# Nanobody contacts on a Burkholderia multivorans transcriptional regulator

The target is a transcriptional regulator from Burkholderia multivorans, or possibly one domain of it. The binder is a nanobody of 117 residues.

Target sequence: MATKRSQKIPPPQRVEGIVFHVALHFDRWVEVIGVPFEHRGRTWAIHRSTLSDPHTPALYSVSDVETGRSLGHIMEPSIDGARTTAIQIIDRATPEQWTEFFRVAKPRARARTASA

Starting binder sequence: EVQLVESGGGLVQTGGSLRLSCTASGSISSFLNMGWYRQVPGTQYELVAGIISRDILYYEDSVKGRFTISRDNAKNTLYLQMNSLKPEDTGMYYCAGASLSSLKPSWGQGTQVTVSS

Structure prediction before any mutation:
């Protein structure tokens, strides 16, 4: 008599997504969808890394939604892992590191508004 | 502030090999992620090979089986062994890493790899 094995795959989870733009080098942007979370007064989002090959298994990064700036090359194989790593980095940031990360160099172009 | 310095790039014929080295000014065991990034002129940086979450190996699909990433903690050095090189492997290769103690990654200056046909 065979013993039934428990399924180890967690059930699907529904999440709210946010569409935003991640900043790339050379004043370029890429549109992504991410799972948002609030931490240290900012809205962050976990999204598929823009640095890895799209033909390989996904790695997840974390970026600030308002500025599109990505945290420290976070690349985790899971969404929960990326969130946890982001919180650790954010919690350890000194006031000087925090200010420098969000320092505005100059205005960036945004999506064009509809014609008047 | 940890500085990263790459070496080992150069000109090689198709089918040849190169070994890239990245030496850190501090302990590389403190990095969450370290990796080799490639830029082809006019494109973004892409992760070619990495050690992720301190121990997970990542390889871009096009280099699997040809490239091997490794590190030597005693020498504070990250390596990329590049075998069976192809012209499409040509590019500027950068070492970069991230730790829990910084919001921004550390980047090296880059080393050029050119693969001739």
């Amino acid at each position: 008599m065979a013993t039934k094995r428990s399924q180890k795959i967690p059930p699907p989870q529904r999440v709210e997504g946010i569409v935003f733009h991640v900043a790339l080098h050379f004043d370029r942007w890429v549109e992504v969808i991410g799972v948002p979370f609030e931490h240290r007064g900012r809205t962050w989002a976990i999204h598929r890394s823009t640095l890895s090959d799209p033909h390989t298994p996904a790695l997840y990064s974390v970026s600030d939604v308002e500025t599109g700036r990505s945290l420290g090359h976070i690349m985790e194989p899971s969404i929960d892992g990326a969130r946890t790593t982001a919180i650790q980095i954010i919690d350890r940031a000194t006031p000087e590191q925090w200010t420098e990360f969000f320092r505005v160099a100059k205005p960036r172009a945004r999506a064009r508004t509809a014609s008047a | 502030e940890v500085q990263l310095v790459e070496s080992g790039g150069g000109l090689v014929q198709t089918g040849g090999s190169l070994r890239l080295s990245c030496t850190a000014s501090g302990s590389i065991s403190s990095f969450l992620n370290m990796g080799w990034y490639r830029q082809v002129p006019g494109t973004q940086y892409e992760l070619v090979a990495g050690i992720i979450s301190r121990d997970i190996l990542y390889y871009e699909d096009s280099v699997k089986g040809r490239f091997t990433i490794s590190r030597d903690n005693a020498k504070n050095t990250l390596y990329l062994q590049m075998n069976s090189l192809k012209p499409e492997d040509t590019g500027m290769y950068y070492c970069a890493g991230a730790s829990l103690s910084s919001l921004k990654p550390s980047w090296g200056q880059g080393t050029q790899v050119t693969v001739s046909s």

All structures and binding outcomes described here are computed; none has been measured.

## The site and the starting contacts

The modelled site has three parts. A helical face carries Gln88, Ile89, Arg92, Gln97, Glu100 and Phe101 of the target. A loop runs from Arg69 to Pro77. A strand and loop edge includes His25, Phe26, Asp53, Thr56 and Leu59.

The binder's CDR3 covers the helices and the near end of the 69–77 loop. Its CDR1 and CDR2 reach the rest of that loop, and Tyr58, together with framework residues such as Gln44 and Tyr45, holds the strand edge. Each step below is compared with the parent sequence, meaning the best design so far.

## CDR3 over the helices

The first step is L103W. In the parent sequence, binder Leu103 sits against target Ile89, Ala93, Gln97, Trp98 and Phe101, and its backbone hydrogen-bonds with the backbone of Gly72. With L103W in place, the binder is predicted to underperform the parent sequence, which stays as it was. Trp103 keeps the helix contacts and adds Leu71 and Ile90, but the backbone bond to Gly72 is gone. Neighboring Lys104 also loses its salt bridge with Glu100 and its packing on Phe101. The larger side chain probably gains surface at the expense of the contacts around it.

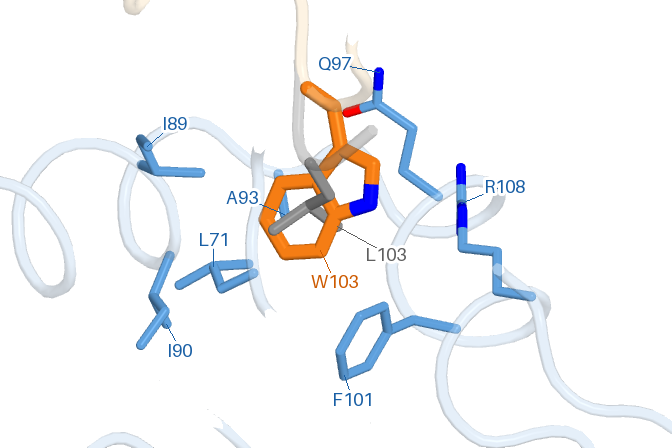
Close-up of L103W, with the old side chain in gray, the new one in orange, and target residues including Ile89, Gln97 and Phe101 in blue. Dashes in these pictures mark polar contacts in a single prediction; some don't hold up in repeat predictions, and the text doesn't count them.

The second step joins A96L + L100F. Binder Ala96 has only marginal contact with target His73, while Leu100 packs against Arg92. Under this pair, predicted binding to the target is far worse, and the parent sequence is kept. The model gives no reliable placement for either new side chain, so no new contacts can be read. Both are larger than what they replace, and crowding is a possible cause, but the pair cannot show which substitution matters more.

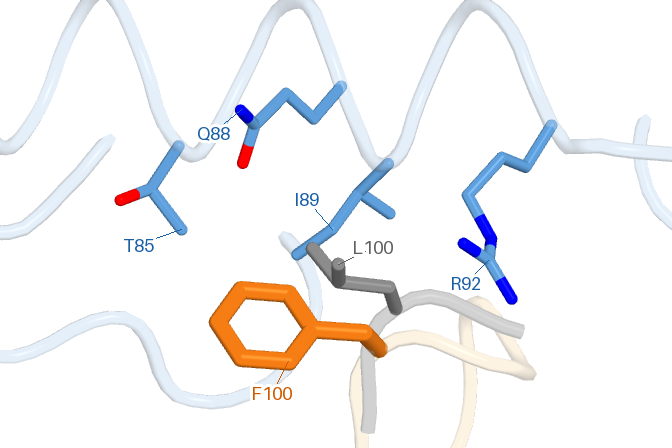
Close-up of L100F, with target residues Thr85, Gln88, Ile89 and Arg92.

## CDR2 and CDR1 at the 69–77 loop

The next step is S53Y. Binder Ser53, in CDR2, hydrogen-bonds to target Glu76. The prediction for S53Y is a much weaker binder, so Ser53 remains. No dependable pose emerges for Tyr53. Tyrosine also has a hydroxyl group, so the likelier difficulty is its size.

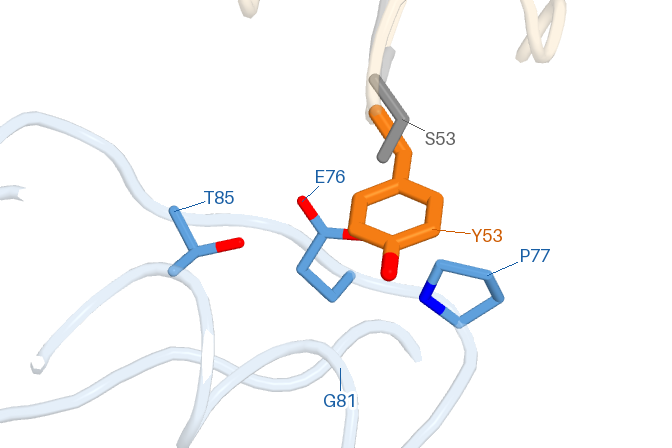
Close-up of S53Y laid onto the earlier design's pose, with target residues Glu76, Pro77, Gly81 and Thr85.

The following step is N33G + L100S. Binder Asn33, in CDR1, hydrogen-bonds through its side chain to the backbone of target His73, and Leu100 again lies on Arg92. With both substitutions made, the predicted affinity of the binder for the target falls sharply, and the parent sequence stands. Neither new residue is placed with confidence. Glycine has no side chain to replace the asparagine's hydrogen bond, and serine offers less nonpolar surface than leucine. Either loss could contribute, and the pair does not separate them.

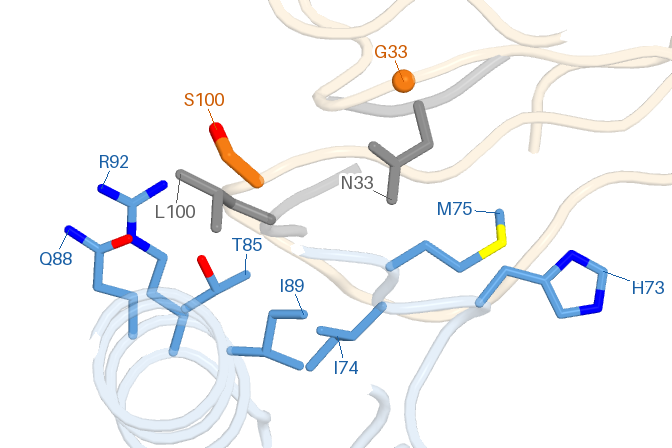
Close-up of N33G and L100S laid onto the earlier design's pose, with target residues including His73, Gln88 and Arg92.

Position 53 returns in the next step, S53G, which removes the side chain that reaches Glu76. With S53G in place, the binder is predicted to fall far short of the parent sequence, which is unchanged. The position of Gly53 is again uncertain in the model. Glycine cannot make the side-chain hydrogen bond to Glu76, which probably accounts for part of the drop.

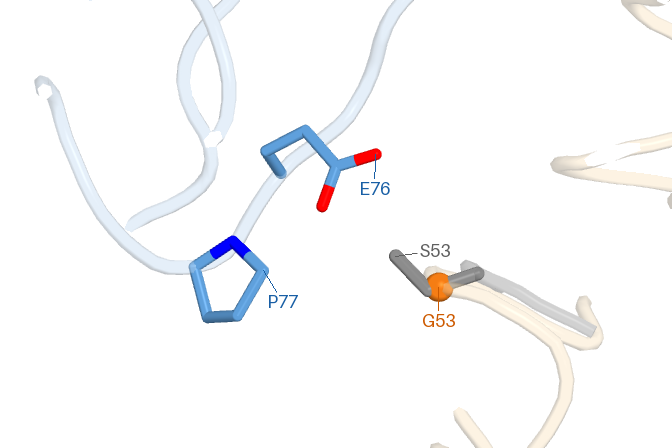
Close-up of S53G, with target residues Glu76 and Pro77.

## Tyr58 and the strand edge

The next step is Y58R. Binder Tyr58 packs on target Ser52, Thr56 and Leu59, and hydrogen-bonds to both Thr56 and the backbone of Asp53. Under Y58R, predicted binding is far worse, and Tyr58 is retained. Arg58 keeps only the packing on Leu59. Nearby, Gln44 loses its hydrogen bond to the backbone of His25, and Asp61 loses its backbone hydrogen bond to Asp53. An arginine might have been expected to suit a site near Asp53, but its charge apparently does not make up for the lost aromatic packing and hydrogen bonds.

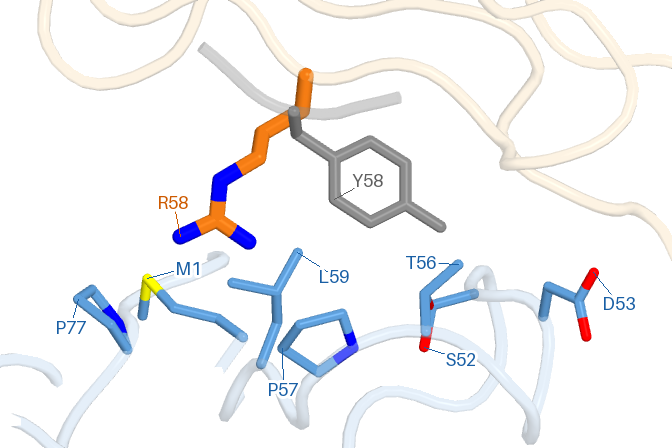
Close-up of Y58R, with target residues including Asp53, Thr56 and Leu59.

Y58N + P105H comes next. Tyr58 has the contacts just described, and binder Pro105, in CDR3, packs on target Gly72 and His73. For this pair the prediction is a much poorer binder, and the parent sequence carries on. The model cannot settle either new side chain. Asparagine is smaller than tyrosine and has no aromatic ring, so lost packing at position 58 is a reasonable suspect, though the part played by P105H is unknown.

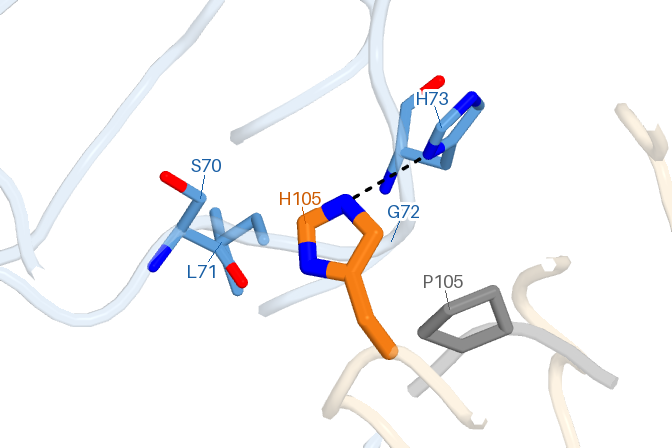
Close-up of P105H, with target residues Ser70, Leu71, Gly72 and His73.

## CDR3 beside Arg92 and Glu100

The next step, L100R, changes Leu100 alone, where the leucine packs on target Arg92. With L100R, the predicted affinity falls, and the leucine stays. Arg100 gains a hydrogen bond to Gln88 and still packs on Arg92, but it brings a second positive charge close to that residue. Repulsion between the two probably outweighs the new bond.

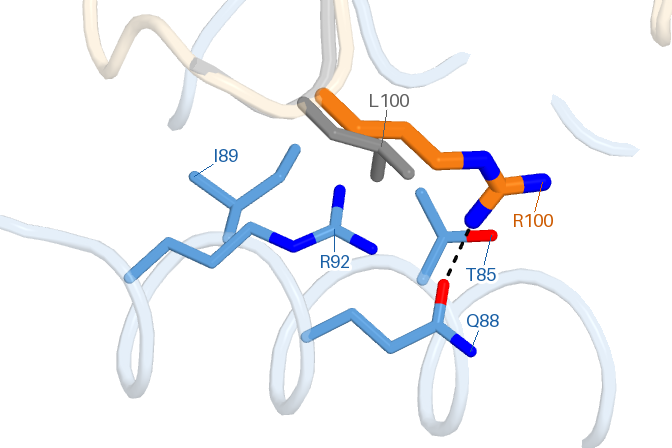
Close-up of L100R, with target residues Thr85, Gln88, Ile89 and Arg92.

K104F follows. Binder Lys104 forms a salt bridge with target Glu100 and packs on Phe101. With K104F in place, the binder is predicted to outbind the parent sequence, so Phe104 is carried forward. The salt bridge is lost, but Phe104 packs on Arg69, Gln97, Glu100 and Phe101. Broader contact by an aromatic side chain, including contact with another aromatic ring, seems to be worth more here than the single charge pair.

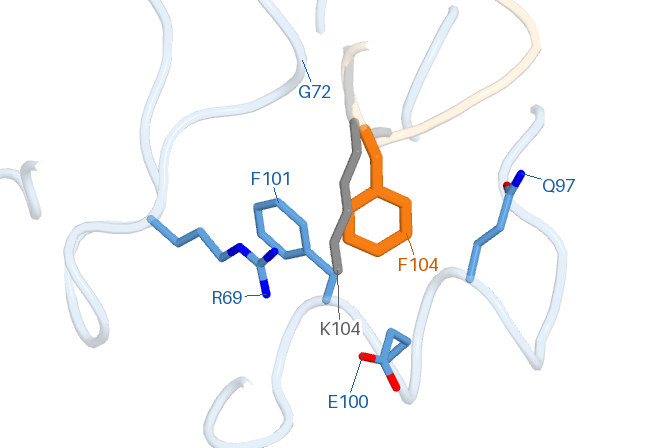
Close-up of K104F, with target residues Arg69, Gly72, Gln97, Glu100 and Phe101.

From the parent sequence with Phe104, the next step is A96P, at the alanine that only grazes His73. Under A96P, predicted binding is far worse, and Ala96 remains. Pro96 packs more fully on His73, while binder Tyr45 loses its contact with target Phe26. These changes look too small to explain so large a drop. Proline's rigid backbone may disturb the loop, but the contacts do not establish that.

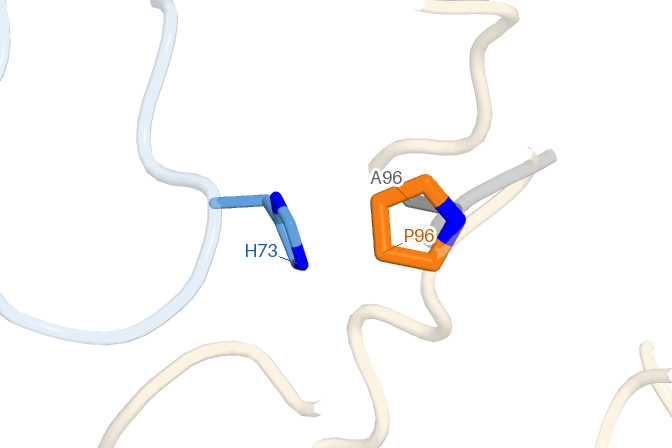
Close-up of A96P, with target residue His73.

S102L is next. Binder Ser102 lies at the margin of target Ile89 and Gln97. The prediction for S102L is a weaker binder, and the serine is kept. Leu102 packs on Ile89, Ala93, Gln97, Trp98 and Phe101, and Leu103 gains contact with Glu100. In exchange, Ser101 loses its backbone hydrogen bond to Gln97, Leu103 loses its backbone bond with Gly72, and Tyr45 again loses Phe26. The added nonpolar contact probably comes at too high a cost in hydrogen bonds.

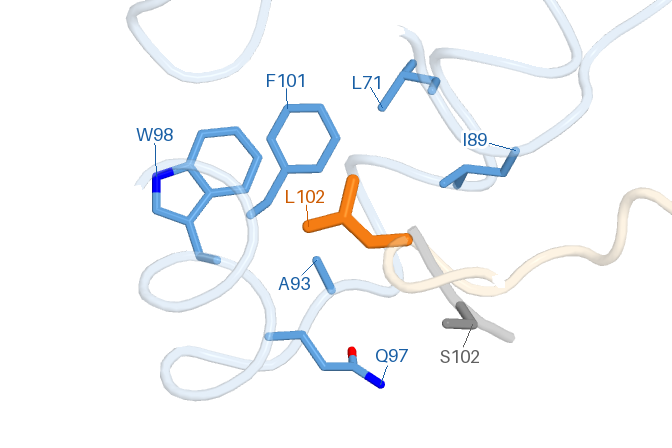
Close-up of S102L, with target residues including Ile89, Gln97 and Phe101.

Two neighbors change together in S101D + L103P. Ser101 makes a backbone hydrogen bond to target Gln97, and Leu103 has the helix packing and Gly72 backbone bond described in the first step. With this pair, the predicted affinity of the binder rises, and both substitutions join Phe104 in the parent sequence. Asp101 keeps the bond to Gln97 and adds a salt bridge with Arg92. Pro103 keeps the bond with Gly72 and the packing on Gln97 and Phe101, but gives up Ile89, Ala93 and Trp98. The new charge pair is an appealing explanation, but the two substitutions were never modelled apart.

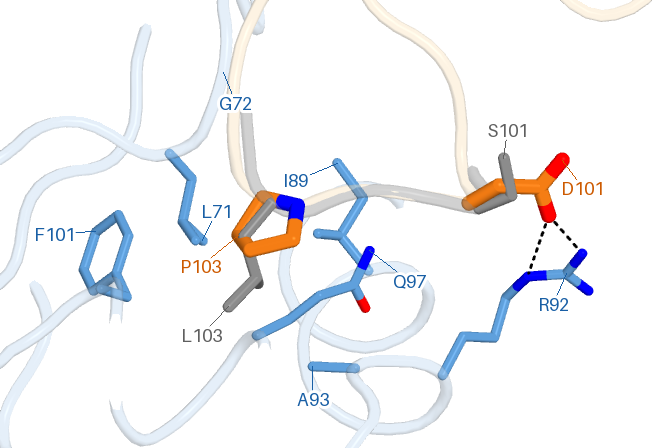
Close-up of S101D and L103P, with target residues including Gly72, Arg92, Gln97 and Phe101.

The next step is D101P + F104H, which alters two residues just introduced: Asp101, bound to Arg92 and Gln97, and Phe104, packed on Arg69, Gln97, Glu100 and Phe101. With both in place, the binder is predicted to do far worse than the parent sequence, which is unchanged. Neither replacement has a trustworthy pose. Proline cannot supply the negative charge that pairs with Arg92, and histidine is smaller and more polar than phenylalanine. Either could be responsible.

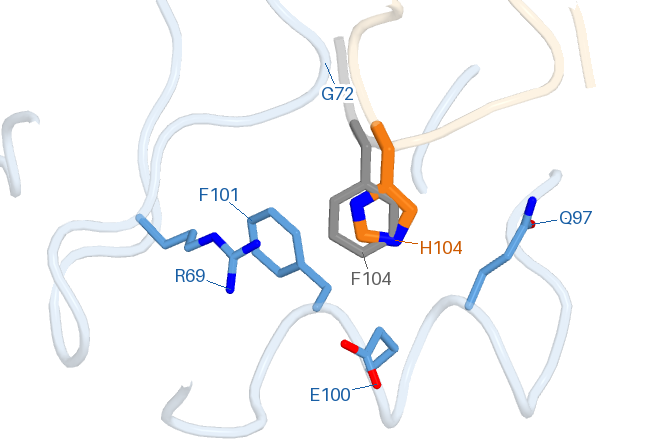
Close-up of F104H, with target residues Arg69, Gly72, Gln97, Glu100 and Phe101.

## CDR1, CDR2 and the middle of CDR3

L32Y + S102N comes next. Binder Leu32, in CDR1, only skims target Thr85, and Ser102 remains at the margin of Ile89 and Gln97. Under this pair, predicted binding is about the same, and the parent sequence is retained. Tyr32 packs on Ile74, Thr85 and Ile89, and Ile56 gains Pro77. Asn102 stays marginal, while Leu100 loses its backbone hydrogen bond to Arg92 and Phe104 loses contact with Gln97. The gains and losses may roughly cancel.

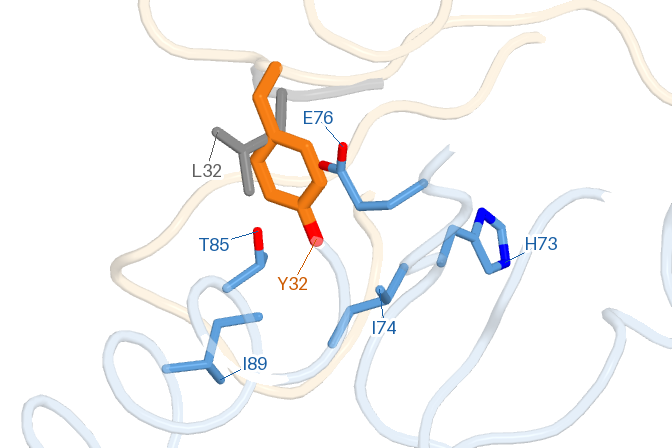
Close-up of L32Y, with target residues His73, Ile74, Glu76, Thr85 and Ile89.

The next step, I56S + S102N, pairs the same change at 102 with one in CDR2, where Ile56 lightly touches target Pro77. The pair is probably a worse binder by prediction, and it is not carried forward. Ser56 has no lasting contact with the target, and Asn102 is still marginal. Ile52 shifts its packing from Met75 to Leu59, and Phe104 again loses Gln97. Less nonpolar surface at 56 may contribute, but the pair leaves that open.

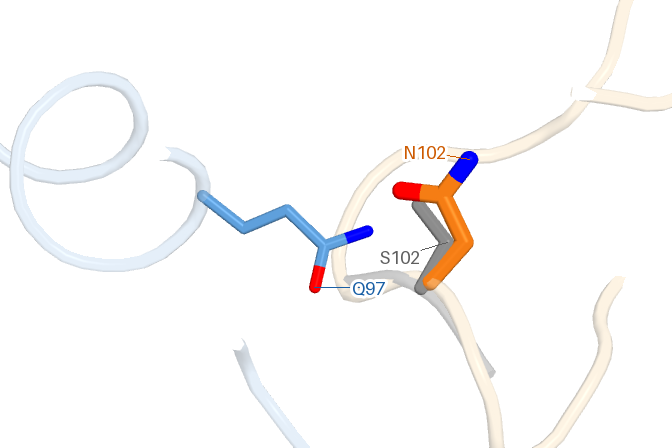
Close-up of S102N, with target residue Gln97.

I52N + L100P follows. Binder Ile52 packs on target Met75. Leu100 now packs on Gln88 and Arg92 and makes a backbone hydrogen bond to Arg92. With this pair, the predicted affinity drops steeply, and the parent sequence holds. Neither new residue can be placed reliably. Asparagine is a poorer match than isoleucine for Met75, and proline lacks the backbone hydrogen that other residues can offer, but the damage cannot be divided between them.

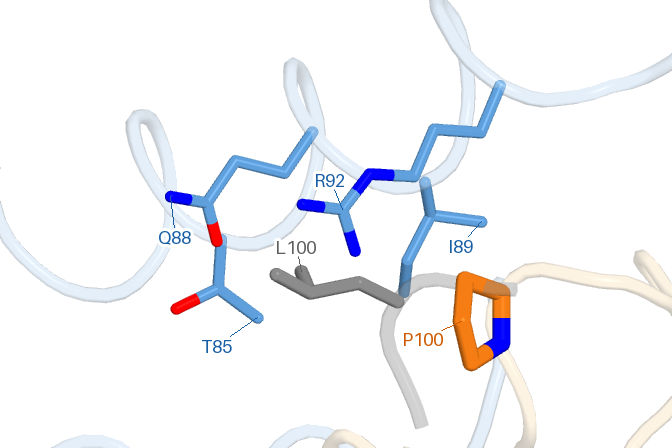
Close-up of L100P, with target residues Thr85, Gln88, Ile89 and Arg92.

The next step is N33Y, at the asparagine whose side chain hydrogen-bonds to the backbone of His73. With N33Y in place, the binder is predicted to match the parent sequence, and Asn33 is kept. Tyr33 loses that bond but packs on His73, Ile74, Met75, Glu76 and Thr85, and hydrogen-bonds to Glu76. Ile52 also gains contact with Leu59. The wider contact seems only to offset the lost bond.

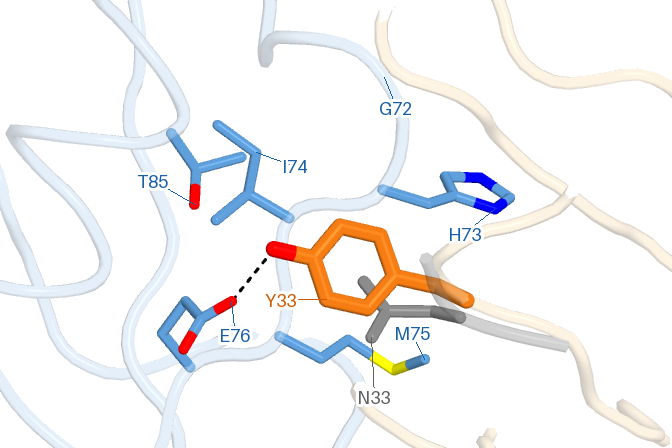
Close-up of N33Y, with target residues including His73, Met75, Glu76 and Thr85.

Another step at position 100, L100D, replaces the leucine that touches Gln88 and Arg92. Under L100D, predicted binding is far worse, and Leu100 stays. Asp100 has no confident placement. A negative charge near Arg92 could look attractive, yet it does not rescue the design. Loss of nonpolar packing is the likelier problem, especially as Asp101 already pairs with Arg92.

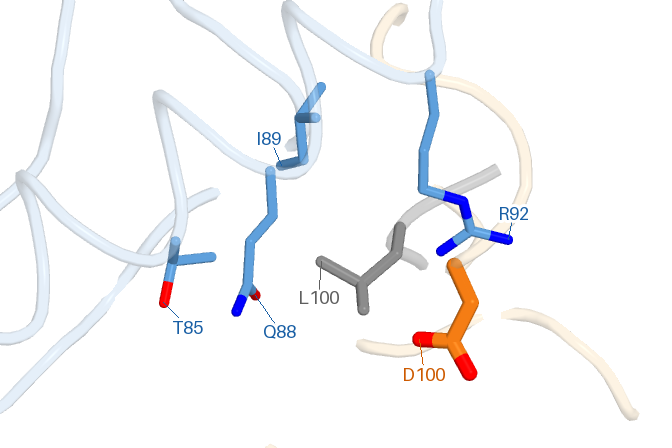
Close-up of L100D, with target residues Thr85, Gln88, Ile89 and Arg92.

## The resulting interface

The best design carries S101D, L103P and K104F. It is predicted to bind far better than the starting sequence, although confidence in its modelled interface is only moderate.

Final binder sequence: EVQLVESGGGLVQTGGSLRLSCTASGSISSFLNMGWYRQVPGTQYELVAGIISRDILYYEDSVKGRFTISRDNAKNTLYLQMNSLKPEDTGMYYCAGASLDSPFPSWGQGTQVTVSS

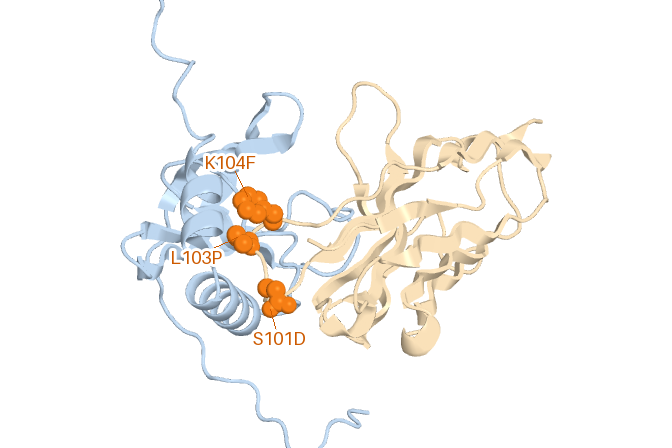
The whole final complex, with the target in pale blue, the binder in pale orange, and the side chains that differ from the start as orange spheres.

## What this target wants from a binder

The predictions favor a CDR3 that fits the helical face closely without crowding it. At position 104, an aromatic side chain reaching Arg69, Gln97, Glu100 and Phe101 is favored over lysine. At 100, they favor leucine. Arginine and aspartate each do worse alone, so neither charge suits the spot, while phenylalanine, serine and proline fail only in pairs and are less clearly judged.

Aspartate at 101 with proline at 103 is a favorable combination, with Asp101 facing Arg92, but their separate values are unknown. Tryptophan at 103 and leucine at 102 add packing yet lose backbone hydrogen bonds, a warning against judging a substitution by contact area alone. Alanine at 96 is also best left in place: proline fares far worse alone, and leucine does so in a pair.

Around the 69–77 loop, the predictions favor a small side chain at 53 that can hydrogen-bond to Glu76, since both tyrosine and glycine do far worse. Position 33 accepts asparagine or tyrosine about equally. At the strand edge, tyrosine at 58 is favored for combining aromatic packing with hydrogen bonds near Asp53 and Thr56. Arginine loses most of that, and asparagine fails in a pair.

The binder's own Glu60 and Asp61 lie close to the negative Asp53 of the target. No step changes them, so whether relieving that like charge would help remains an open question.